Mutations in a minibinder designed against a cysteine methyltransferase

The target was a cysteine methyltransferase from an Acidobacteriota bacterium.

Target sequence: MLLVDELPSPIGPLTLTVRDGRVCLLHFGPRDSYVDRALARWYPGVTAAAGTAPHVREMLDSYFDGNIAALDRIDVEFNGTPFQRRVWDALRSIEAGATTSYAALAHVVGAPRAVRAVGAANGANPVAVIVPCHRVIGSNGSLTGYGGGMDRKKWLLAHEARHSGLFHSVPGSRSSVLDPGSRF

Starting binder sequence: MDKKLKKKFKKFLKKLKKKAEEMKDEDFDDGQYERLMEVLDEMADFASDDKGEMSKEDVEDLKLKFEAIMDYFDPEDRKEMKKFLKKFKKAQ

Here is the predicted structure of the unmutated complex.
């Protein structure tokens, strides 16, 4: 049985699907026909019941509260081709607060001649946020596209940068050059 | 490589591009559509009349390119692509 959990977030409502404690979908927006078609394709004949996934919610809430490493504790289940899964696995190695290019990702996954295919696989990521496709940007720093919209991509990158220590710190610092109240 | 095989493959890829164009406004944002079309164009380059025989690496790259986009296409198109990949492997 699939559990479908709809929850609020700072970037709008999210729909989460969980099977045996593993997230298989994180969708921007409410449960809609996109979600139901994806689940029917991946899990034909399996009931998708509304409910709450409290452990995954706790980790997502922690991430949005500034514990940007909390996503690493969420187990995922990938529904995709071997190549897609290879790309999605590699995405989880990009640290929060860091970015990489599509070309660098293609090299990491062993497909340096297939950069556009890596971009297509990145865009097909079914578990948004948790599998951090938003951390892949153009070589020139361009954000390019994002399935959840550019506003969400910008928000996620800024959120992670703000809480990574990379923007706030001299290493080991008791003095930050950034105003602690700058969020206001 | 068999010229008839290349011609059939080009025709198959044109069919897939037409299907993608029909889905454009319903199933994609603009970035997804562009990436899909770029991958299909790269796959078509393997059937260029100027190309010699496909290497083992070329066949593997073609397989990876299709794997990146195959979820957009129905099971019959996926089966047809698998048949092409088998034929390209045999031609090595």
């Amino acid at each position: 049985m699939l559990l479908v959990d709809e929850l609020p977030s700072p970037i709008g409502p999210l729909t989460l699907t969980v099977r045996d404690g593993r997230v298989c979908l994180l969708h921007f927006g409410p449960r809609d026909s996109y979600v139901d078609r994806a689940l029917a394709r991946w899990y034909p004949g399996v009931t998708a019941a509304a409910g709450t996934a409290p452990h995954v919610r706790e980790m997502l809430d922690s991430y949005f509260d500034g514990n940007i490493a909390a996503l690493d504790r969420i187990d995922v289940e990938f529904n995709g081709t071997p190549f897609q899964r290879r790309v999605w696995d590699a995405l989880r190695s990009i640290e929060a607060g860091a970015t990489t290019s599509y070309a660098a990702l293609a090299h990491v996954v062993g497909a340096p001649r297939a950069v556009r295919a890596v971009g297509a696989a990145n865009g097909a990521n079914p578990v948004a946020v948790i599998v951090p496709c938003h951390r892949v940007i153009g070589s020139n720093g361009s954000l390019t596209g994002y399935g959840g919209g550019m506003d969400r991509k910008k928000w996620l990158l800024a959120h992670e940068a703000r809480h990574s220590g990379l923007f706030h710190s001299v290493p080991g610092s008791r003095s930050s050059v950034l105003d602690p109240g700058s969020r206001f | 490589m068999d010229k008839k095989l290349k011609k059939k493959f080009k025709k198959f890829l044109k069919k897939l591009k037409k299907k993608a164009e029909e889905m454009k406004d319903e199933d994609f944002d603009d970035g997804q559509y562009e990436r899909l079309m770029e991958v299909l164009d790269e796959m078509a380059d393997f059937a260029s009349d100027d190309k010699g025989e496909m290497s083992k690496e070329d066949v593997e790259d073609l397989k990876l390119k299709f794997e990146a986009i195959m979820d957009y296409f129905d099971p019959e198109d996926r089966k047809e692509m698998k048949k092409f990949l088998k034929k390209f492997k045999k031609a090595q």

All structures and effects on binding described here were computed, not measured.

The first variant put arginine in place of Glu42 and alanine in place of Met70 in the binder, and computed binding fell sharply. Glu42, on helix 2, had formed a salt bridge with target Arg116, while Met70, on helix 3, had rested against target Thr81. No reliable complex was predicted. Repulsion between the two arginines was a plausible cause, although the loss of the methionine could have contributed.

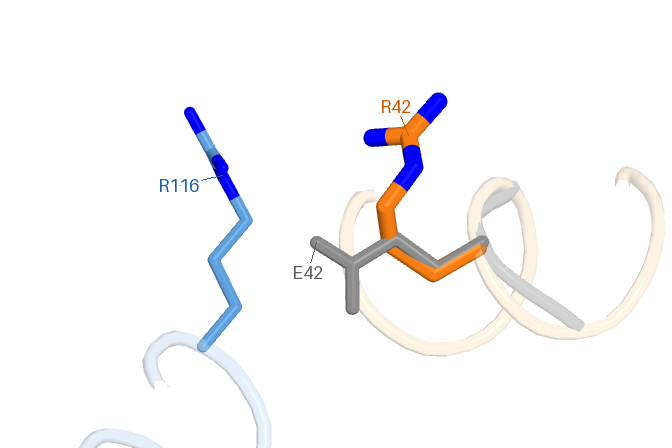
Arginine (orange) in place of binder Glu42 (gray), overlaid on the earlier pose, with target Arg116 in blue. Here and below, any dashes link polar atoms that lie close in one sampled model; the text follows the consensus of the predictions, so the two can differ.

Tryptophan in place of Arg35, with asparagine in place of Glu67, was predicted to be very harmful. In the starting design, still the reference, Arg35 on helix 2 hydrogen-bonded to target Tyr102 and lay against target Gly119 and Ala120. Glu67 on helix 3 hydrogen-bonded to the backbone of target Phe83 and, through its own backbone, to target Thr81. The variant could not be placed with confidence. Tryptophan may have been too bulky, or asparagine too short to reach the target backbone.

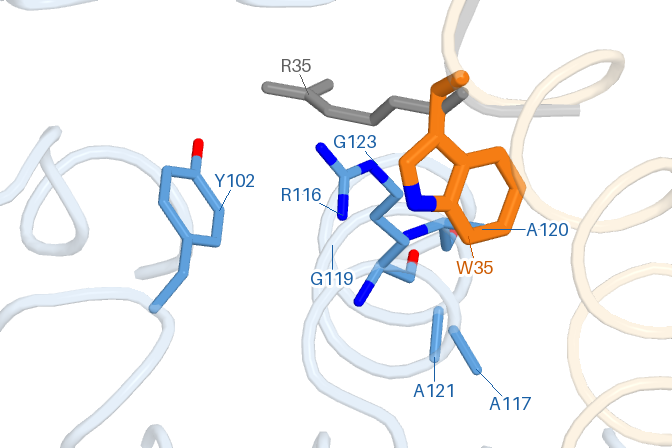
Tryptophan in place of binder Arg35, overlaid on the earlier pose near target Tyr102, Gly119 and Ala120.

With leucine in place of Asp29, glutamine in place of Glu57 and lysine in place of Asp61, computed binding dropped steeply. The binder's loop residue Asp29 had only grazed target Gly147, but Glu57 and Asp61 on helix 3 had both formed salt bridges with target Arg113. Removing both acids and adding a positive charge beside that arginine may explain why no dependable binding mode emerged.

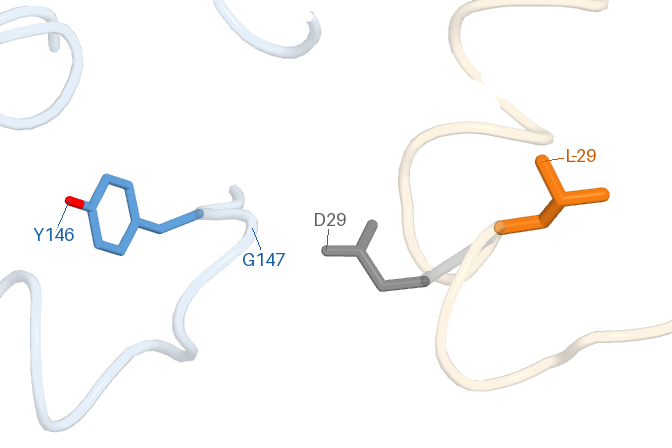
Leucine in place of binder Asp29, overlaid on the earlier pose beside target Tyr146 and Gly147.

A variant with leucine in place of Arg35 and tyrosines in place of Glu57 and Asp61 also had much lower computed binding. Leucine could not supply the hydrogen bond to target Tyr102, nor the tyrosines the salt bridges to target Arg113. The modelled complex was too uncertain to show which loss mattered.

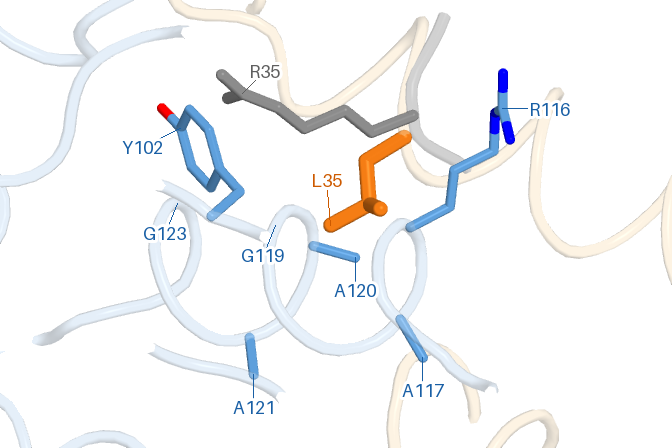
Leucine in place of binder Arg35, overlaid on the earlier pose near target Tyr102, Gly119 and Ala120.

Leucine in place of Met70, on its own, was predicted to be harmful. Leucine lay against target Thr81 as methionine had, and binder Asp29 even gained a hydrogen bond to the backbone of target Gly147. The contacts did not account for the decline.

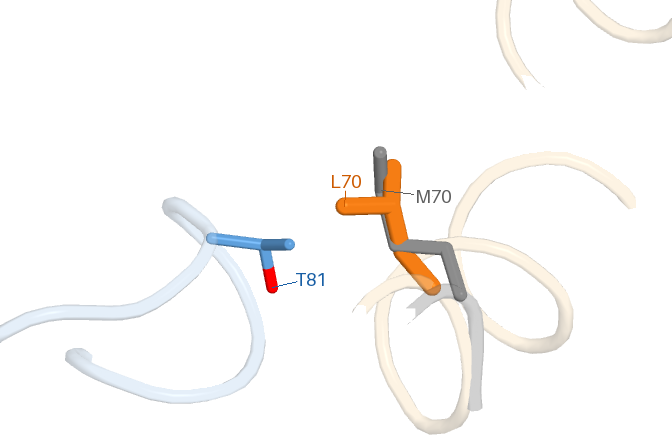
Leucine in place of binder Met70, beside target Thr81.

Aspartate in place of Arg35 and lysine in place of Glu38 together sent computed binding far down. Both mutations reversed charges on helix 2, where Arg35 had bonded to target Tyr102 and Glu38 had paired with target Arg116. No trustworthy arrangement was found. Lysine may have repelled that arginine, and aspartate probably lacked the reach of the side chain it replaced.

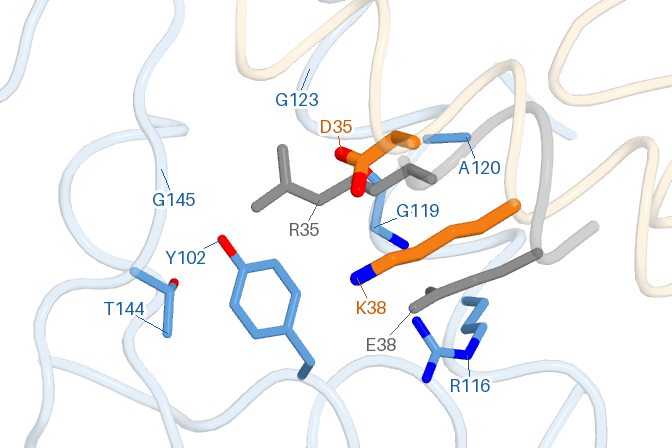
Aspartate and lysine in place of binder Arg35 and Glu38, with target Tyr102, Arg116 and Ala120.

When glutamate was put in place of Met70, computed binding went up. Like methionine and leucine, it lay against target Thr81, so the contacts offered no explanation. A polar side chain may have suited this site, or the added negative charge may have complemented the arginine-rich target surface. This variant became the reference.

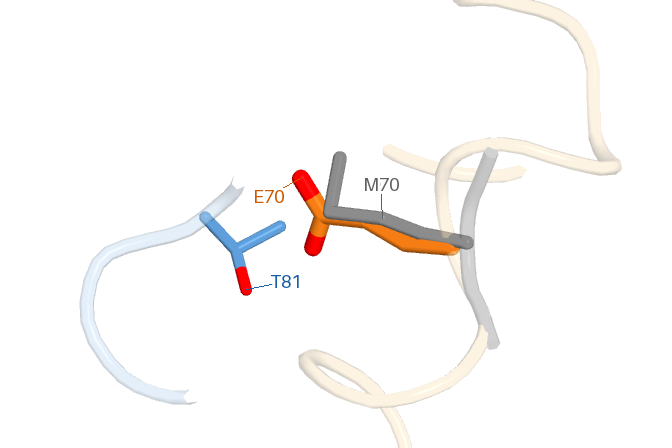
Glutamate in place of binder Met70, beside target Thr81.

Glycine in place of Arg35 lowered computed binding. In the new reference, the arginine had hydrogen-bonded to target Tyr102 and the backbone of target Thr144 while resting on target Ala120. Glycine kept only a faint contact with that alanine, which suggested that the long side chain was contributing in this version of the binder.

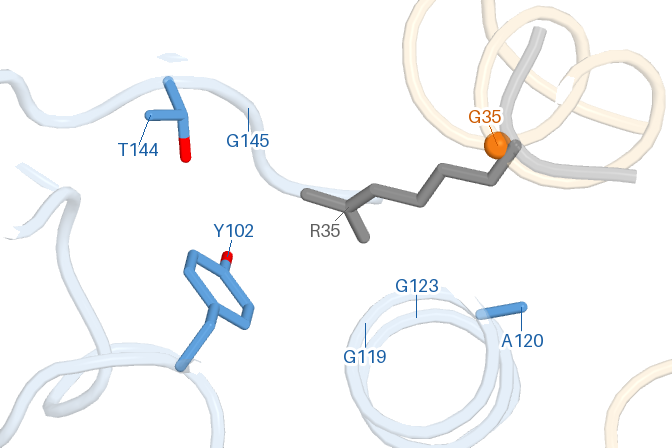
Glycine in place of binder Arg35, with target Tyr102, Ala120 and Thr144.

Glutamine in place of Gly31, valine in place of Asp61 and serine in place of Lys65 were together predicted to be very helpful. On helix 2, Gln31 reached target Gly145, whereas glycine had made no lasting contact. On helix 3, Val61 gave up the salt bridge to target Arg113 but stayed against it, and Ser65 only brushed target Ala117, on which lysine had rested. Binder Glu38 also lost its close contact with target Arg116. The gain may have come from the new glutamine contact, from valine meeting the arginine's hydrocarbon stem, or from removing a positive charge near a basic surface. None was tested alone, and all three mutations passed into the reference.

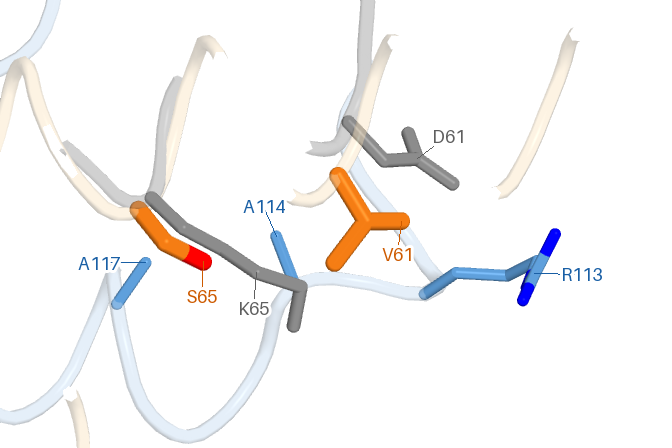
Valine and serine in place of binder Asp61 and Lys65, with target Arg113, Ala114 and Ala117.

Aspartate in place of Glu26, methionine in place of Arg35 and asparagine in place of Glu57 left computed binding about level. Asp26 on helix 1 kept a hydrogen bond from its backbone to target Arg37. Met35 lost the hydrogen bond to target Tyr102 but still covered that residue and target Gly119 and Ala120. Asn57 touched target Arg113, which lost its salt bridges to binder positions 57 and 58. In possible compensation, binder Gln31 gained hydrogen bonds to the backbone of target Gly145 and Gly147, and binder Leu64 met target Ala114. The reference was retained.

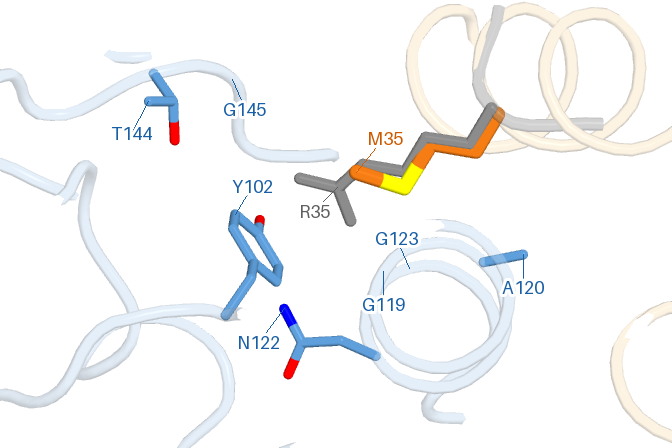
Methionine in place of binder Arg35, with target Tyr102, Gly119 and Ala120.

The combination of glutamine in place of Glu42, arginine in place of Glu57 and tyrosine in place of Glu67 was predicted to be severely harmful. These binder glutamates had engaged target Arg116, Arg113 and the Phe83 backbone, respectively, and the variant had no well-defined position on the target. Lost charge pairing, repulsion from the new arginine and the bulk of tyrosine were all possible causes.

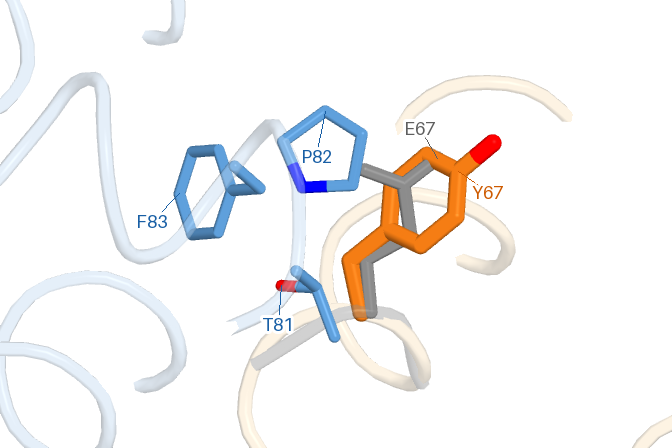
Tyrosine in place of binder Glu67, overlaid on the earlier pose near target Thr81, Pro82 and Phe83.

With threonine in place of Asp29, arginine in place of Glu42 and glutamate in place of Ala68, computed binding went down greatly. Ala68 on helix 3 had nestled against target Phe83 and Ala117, with its backbone bonded to target Gln84, and a larger, charged residue probably fitted poorly there. Binder Arg42 again removed the salt bridge to target Arg116, whereas Asp29 had offered little contact to lose. Without a credible complex, these effects could not be separated.

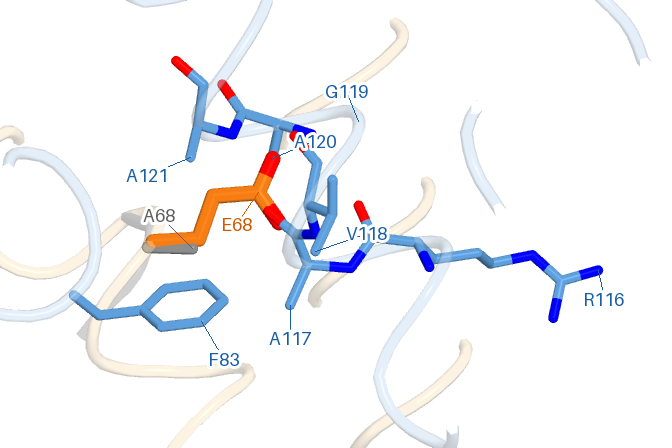
Glutamate in place of binder Ala68, overlaid on the earlier pose near target Phe83 and Ala117.

Glutamine in place of Ser55 was predicted to be harmless but brought no gain, and it was not kept. This binder loop residue had only skimmed target Arg113, and glutamine made no persistent contact, consistent with a peripheral position.

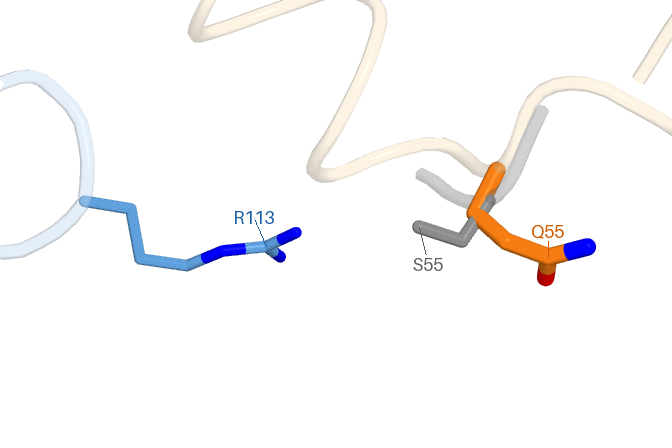
Glutamine in place of binder Ser55, with target Arg113.

Histidine in place of Glu38, alanine in place of Val61 and glutamine in place of Glu67 caused a large fall in computed binding. Glu38 had by then been only marginally in touch with target Arg116, but Val61 had leaned on target Arg113 and Glu67 had bonded to the backbone of target Phe83. The variant's placement was uncertain. Alanine offers less surface than valine, and an amide accepts hydrogen bonds less strongly than a carboxylate, so either change could have contributed.

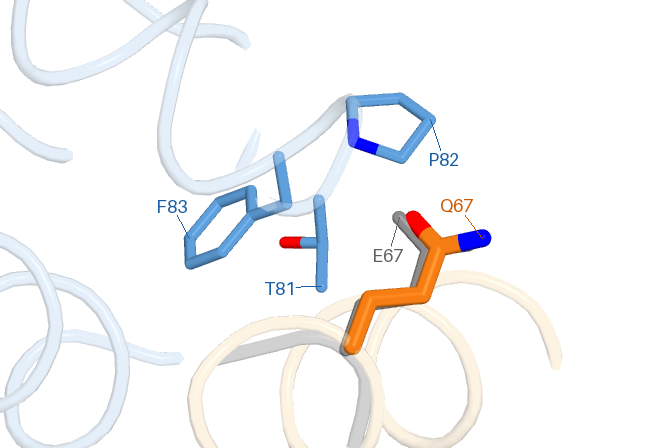
Glutamine in place of binder Glu67, with target Thr81, Pro82 and Phe83.

Threonine in place of Asp29, with asparagine in place of Asp71, raised computed binding. Both aspartates had made only glancing contacts. Thr29 now settled against target Tyr34 and Gly147, while Asn71 on helix 3 lay against target Trp42 and hydrogen-bonded to target Gln84. Helix 1 also engaged further, with binder Glu26 resting on target Arg37 and binder Asp27 forming a salt bridge with target Arg41. Neutral polar groups may have been easier than carboxylates to bury beside aromatic rings. Both mutations entered the reference, their separate shares unknown.

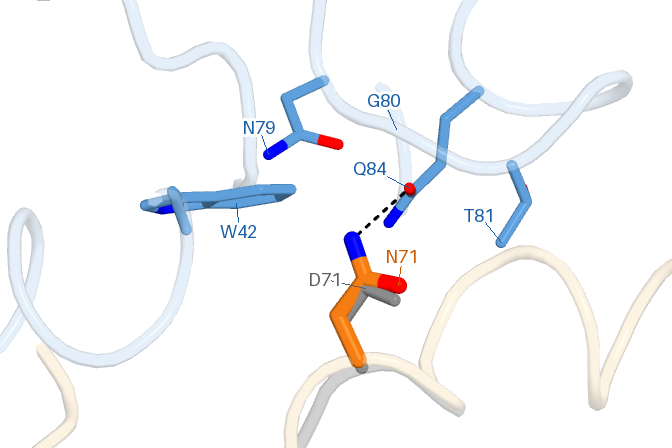
Asparagine in place of binder Asp71, with target Trp42, Thr81 and Gln84.

Aspartate in place of Glu38 made no appreciable difference to computed binding and was not adopted. Either acid only grazed target Arg116. Binder Arg35 gained a hydrogen bond to the backbone of target Thr144, without evident benefit.

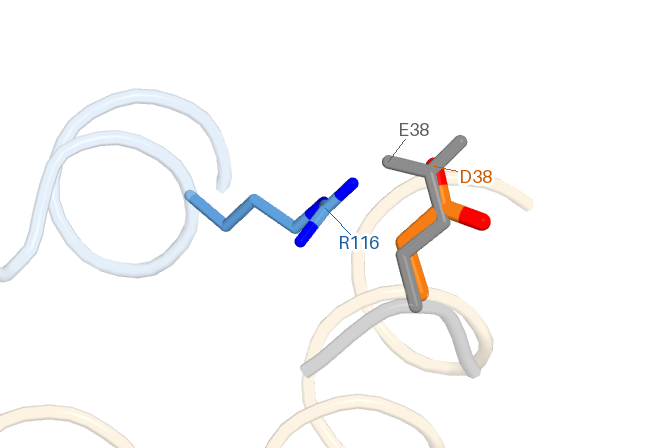
Aspartate in place of binder Glu38, with target Arg116.

Serine in place of Glu38, tyrosine in place of Phe46 and arginine in place of Ser55 were predicted to be neutral as a group, and the reference stood. Ser38 remained at the fringe of target Arg116, while Tyr46 on helix 2 and Arg55 in the loop lost their predecessors' faint contacts with target Arg113. These binder positions appeared to contribute little.

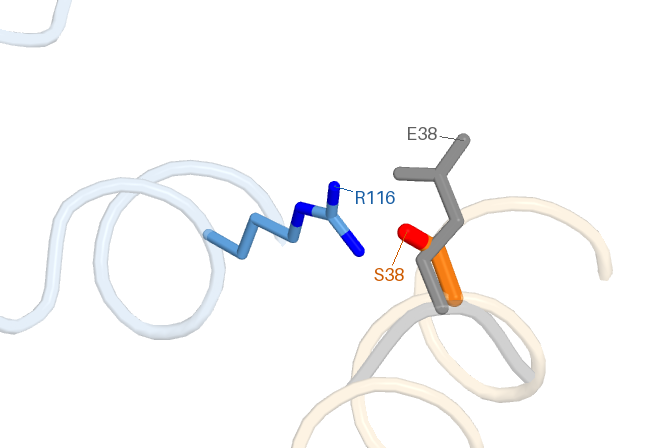
Serine in place of binder Glu38, with target Arg116.

With glycine in place of Arg35 and methionine in place of Leu36, computed binding was essentially unchanged, and neither mutation was kept. Glycine gave up hydrogen bonds to target Tyr102 and the backbone of target Gly119, retaining a trace of contact with target Ala120. Neither residue at binder position 36 engaged the target consistently. The contacts did not explain why glycine was now tolerated. The interface gained since its earlier test may have made the arginine dispensable, or Met36 may have compensated indirectly.

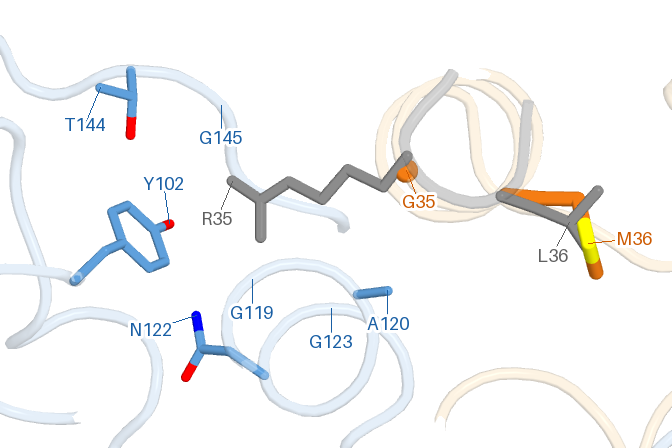
Glycine and methionine in place of binder Arg35 and Leu36, with target Tyr102, Gly119 and Ala120.

The best design overall therefore carried Thr29, Gln31, Val61, Ser65, Glu70 and Asn71. Its computed binding was far above that of the starting design, and its interface was predicted with confidence.

Final binder sequence: MDKKLKKKFKKFLKKLKKKAEEMKDEDFTDQQYERLMEVLDEMADFASDDKGEMSKEDVEVLKLSFEAIENYFDPEDRKEMKKFLKKFKKAQ

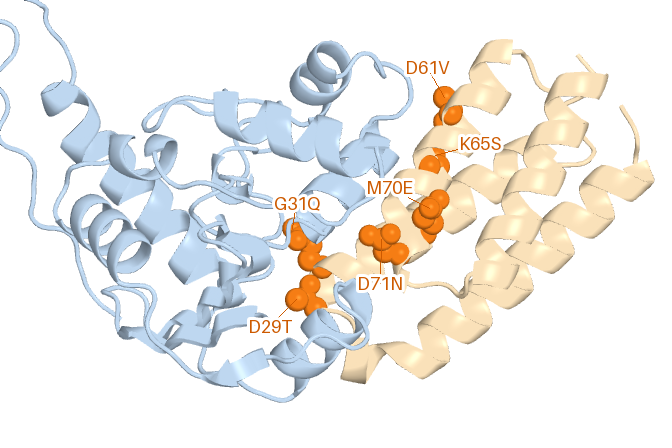
The final complex, with the target in pale blue, the binder in pale orange and side chains that differ from the start as orange spheres.

The predictions favored a binder that met this target's arginines with acidic side chains: Asp27 for target Arg37 and Arg41, Glu57 and Asp58 for target Arg113, and Glu42 beside target Arg116. Not every salt bridge was needed, since valine served at binder position 61 and asparagine was tolerated at 57, each alongside other mutations. On helix 3, the favored arrangement had nonpolar Leu64 and small Ala68 against target Phe83, Glu67 bonded to that residue's backbone, and glutamate rather than methionine or leucine at position 70.

Neutral polar binder residues were favored near the target's aromatic rings and its loop from Gly145 to Gly147, as with Thr29, Gln31 and Asn71. The unmutated binder residues Gln32, Val39 and Tyr72 added contacts with target Tyr34, Arg116 and Arg41, respectively. Binder Arg35 covered target Tyr102, Gly119 and Ala120 but appeared replaceable in later variants, and positions 38, 46 and 55 also allowed some latitude. The predictions argued against turning the acids facing target Arg113 and Arg116 into bases, replacing binder Glu67, or putting a large charged residue at position 68, although each of these cautions rested on variants with several mutations.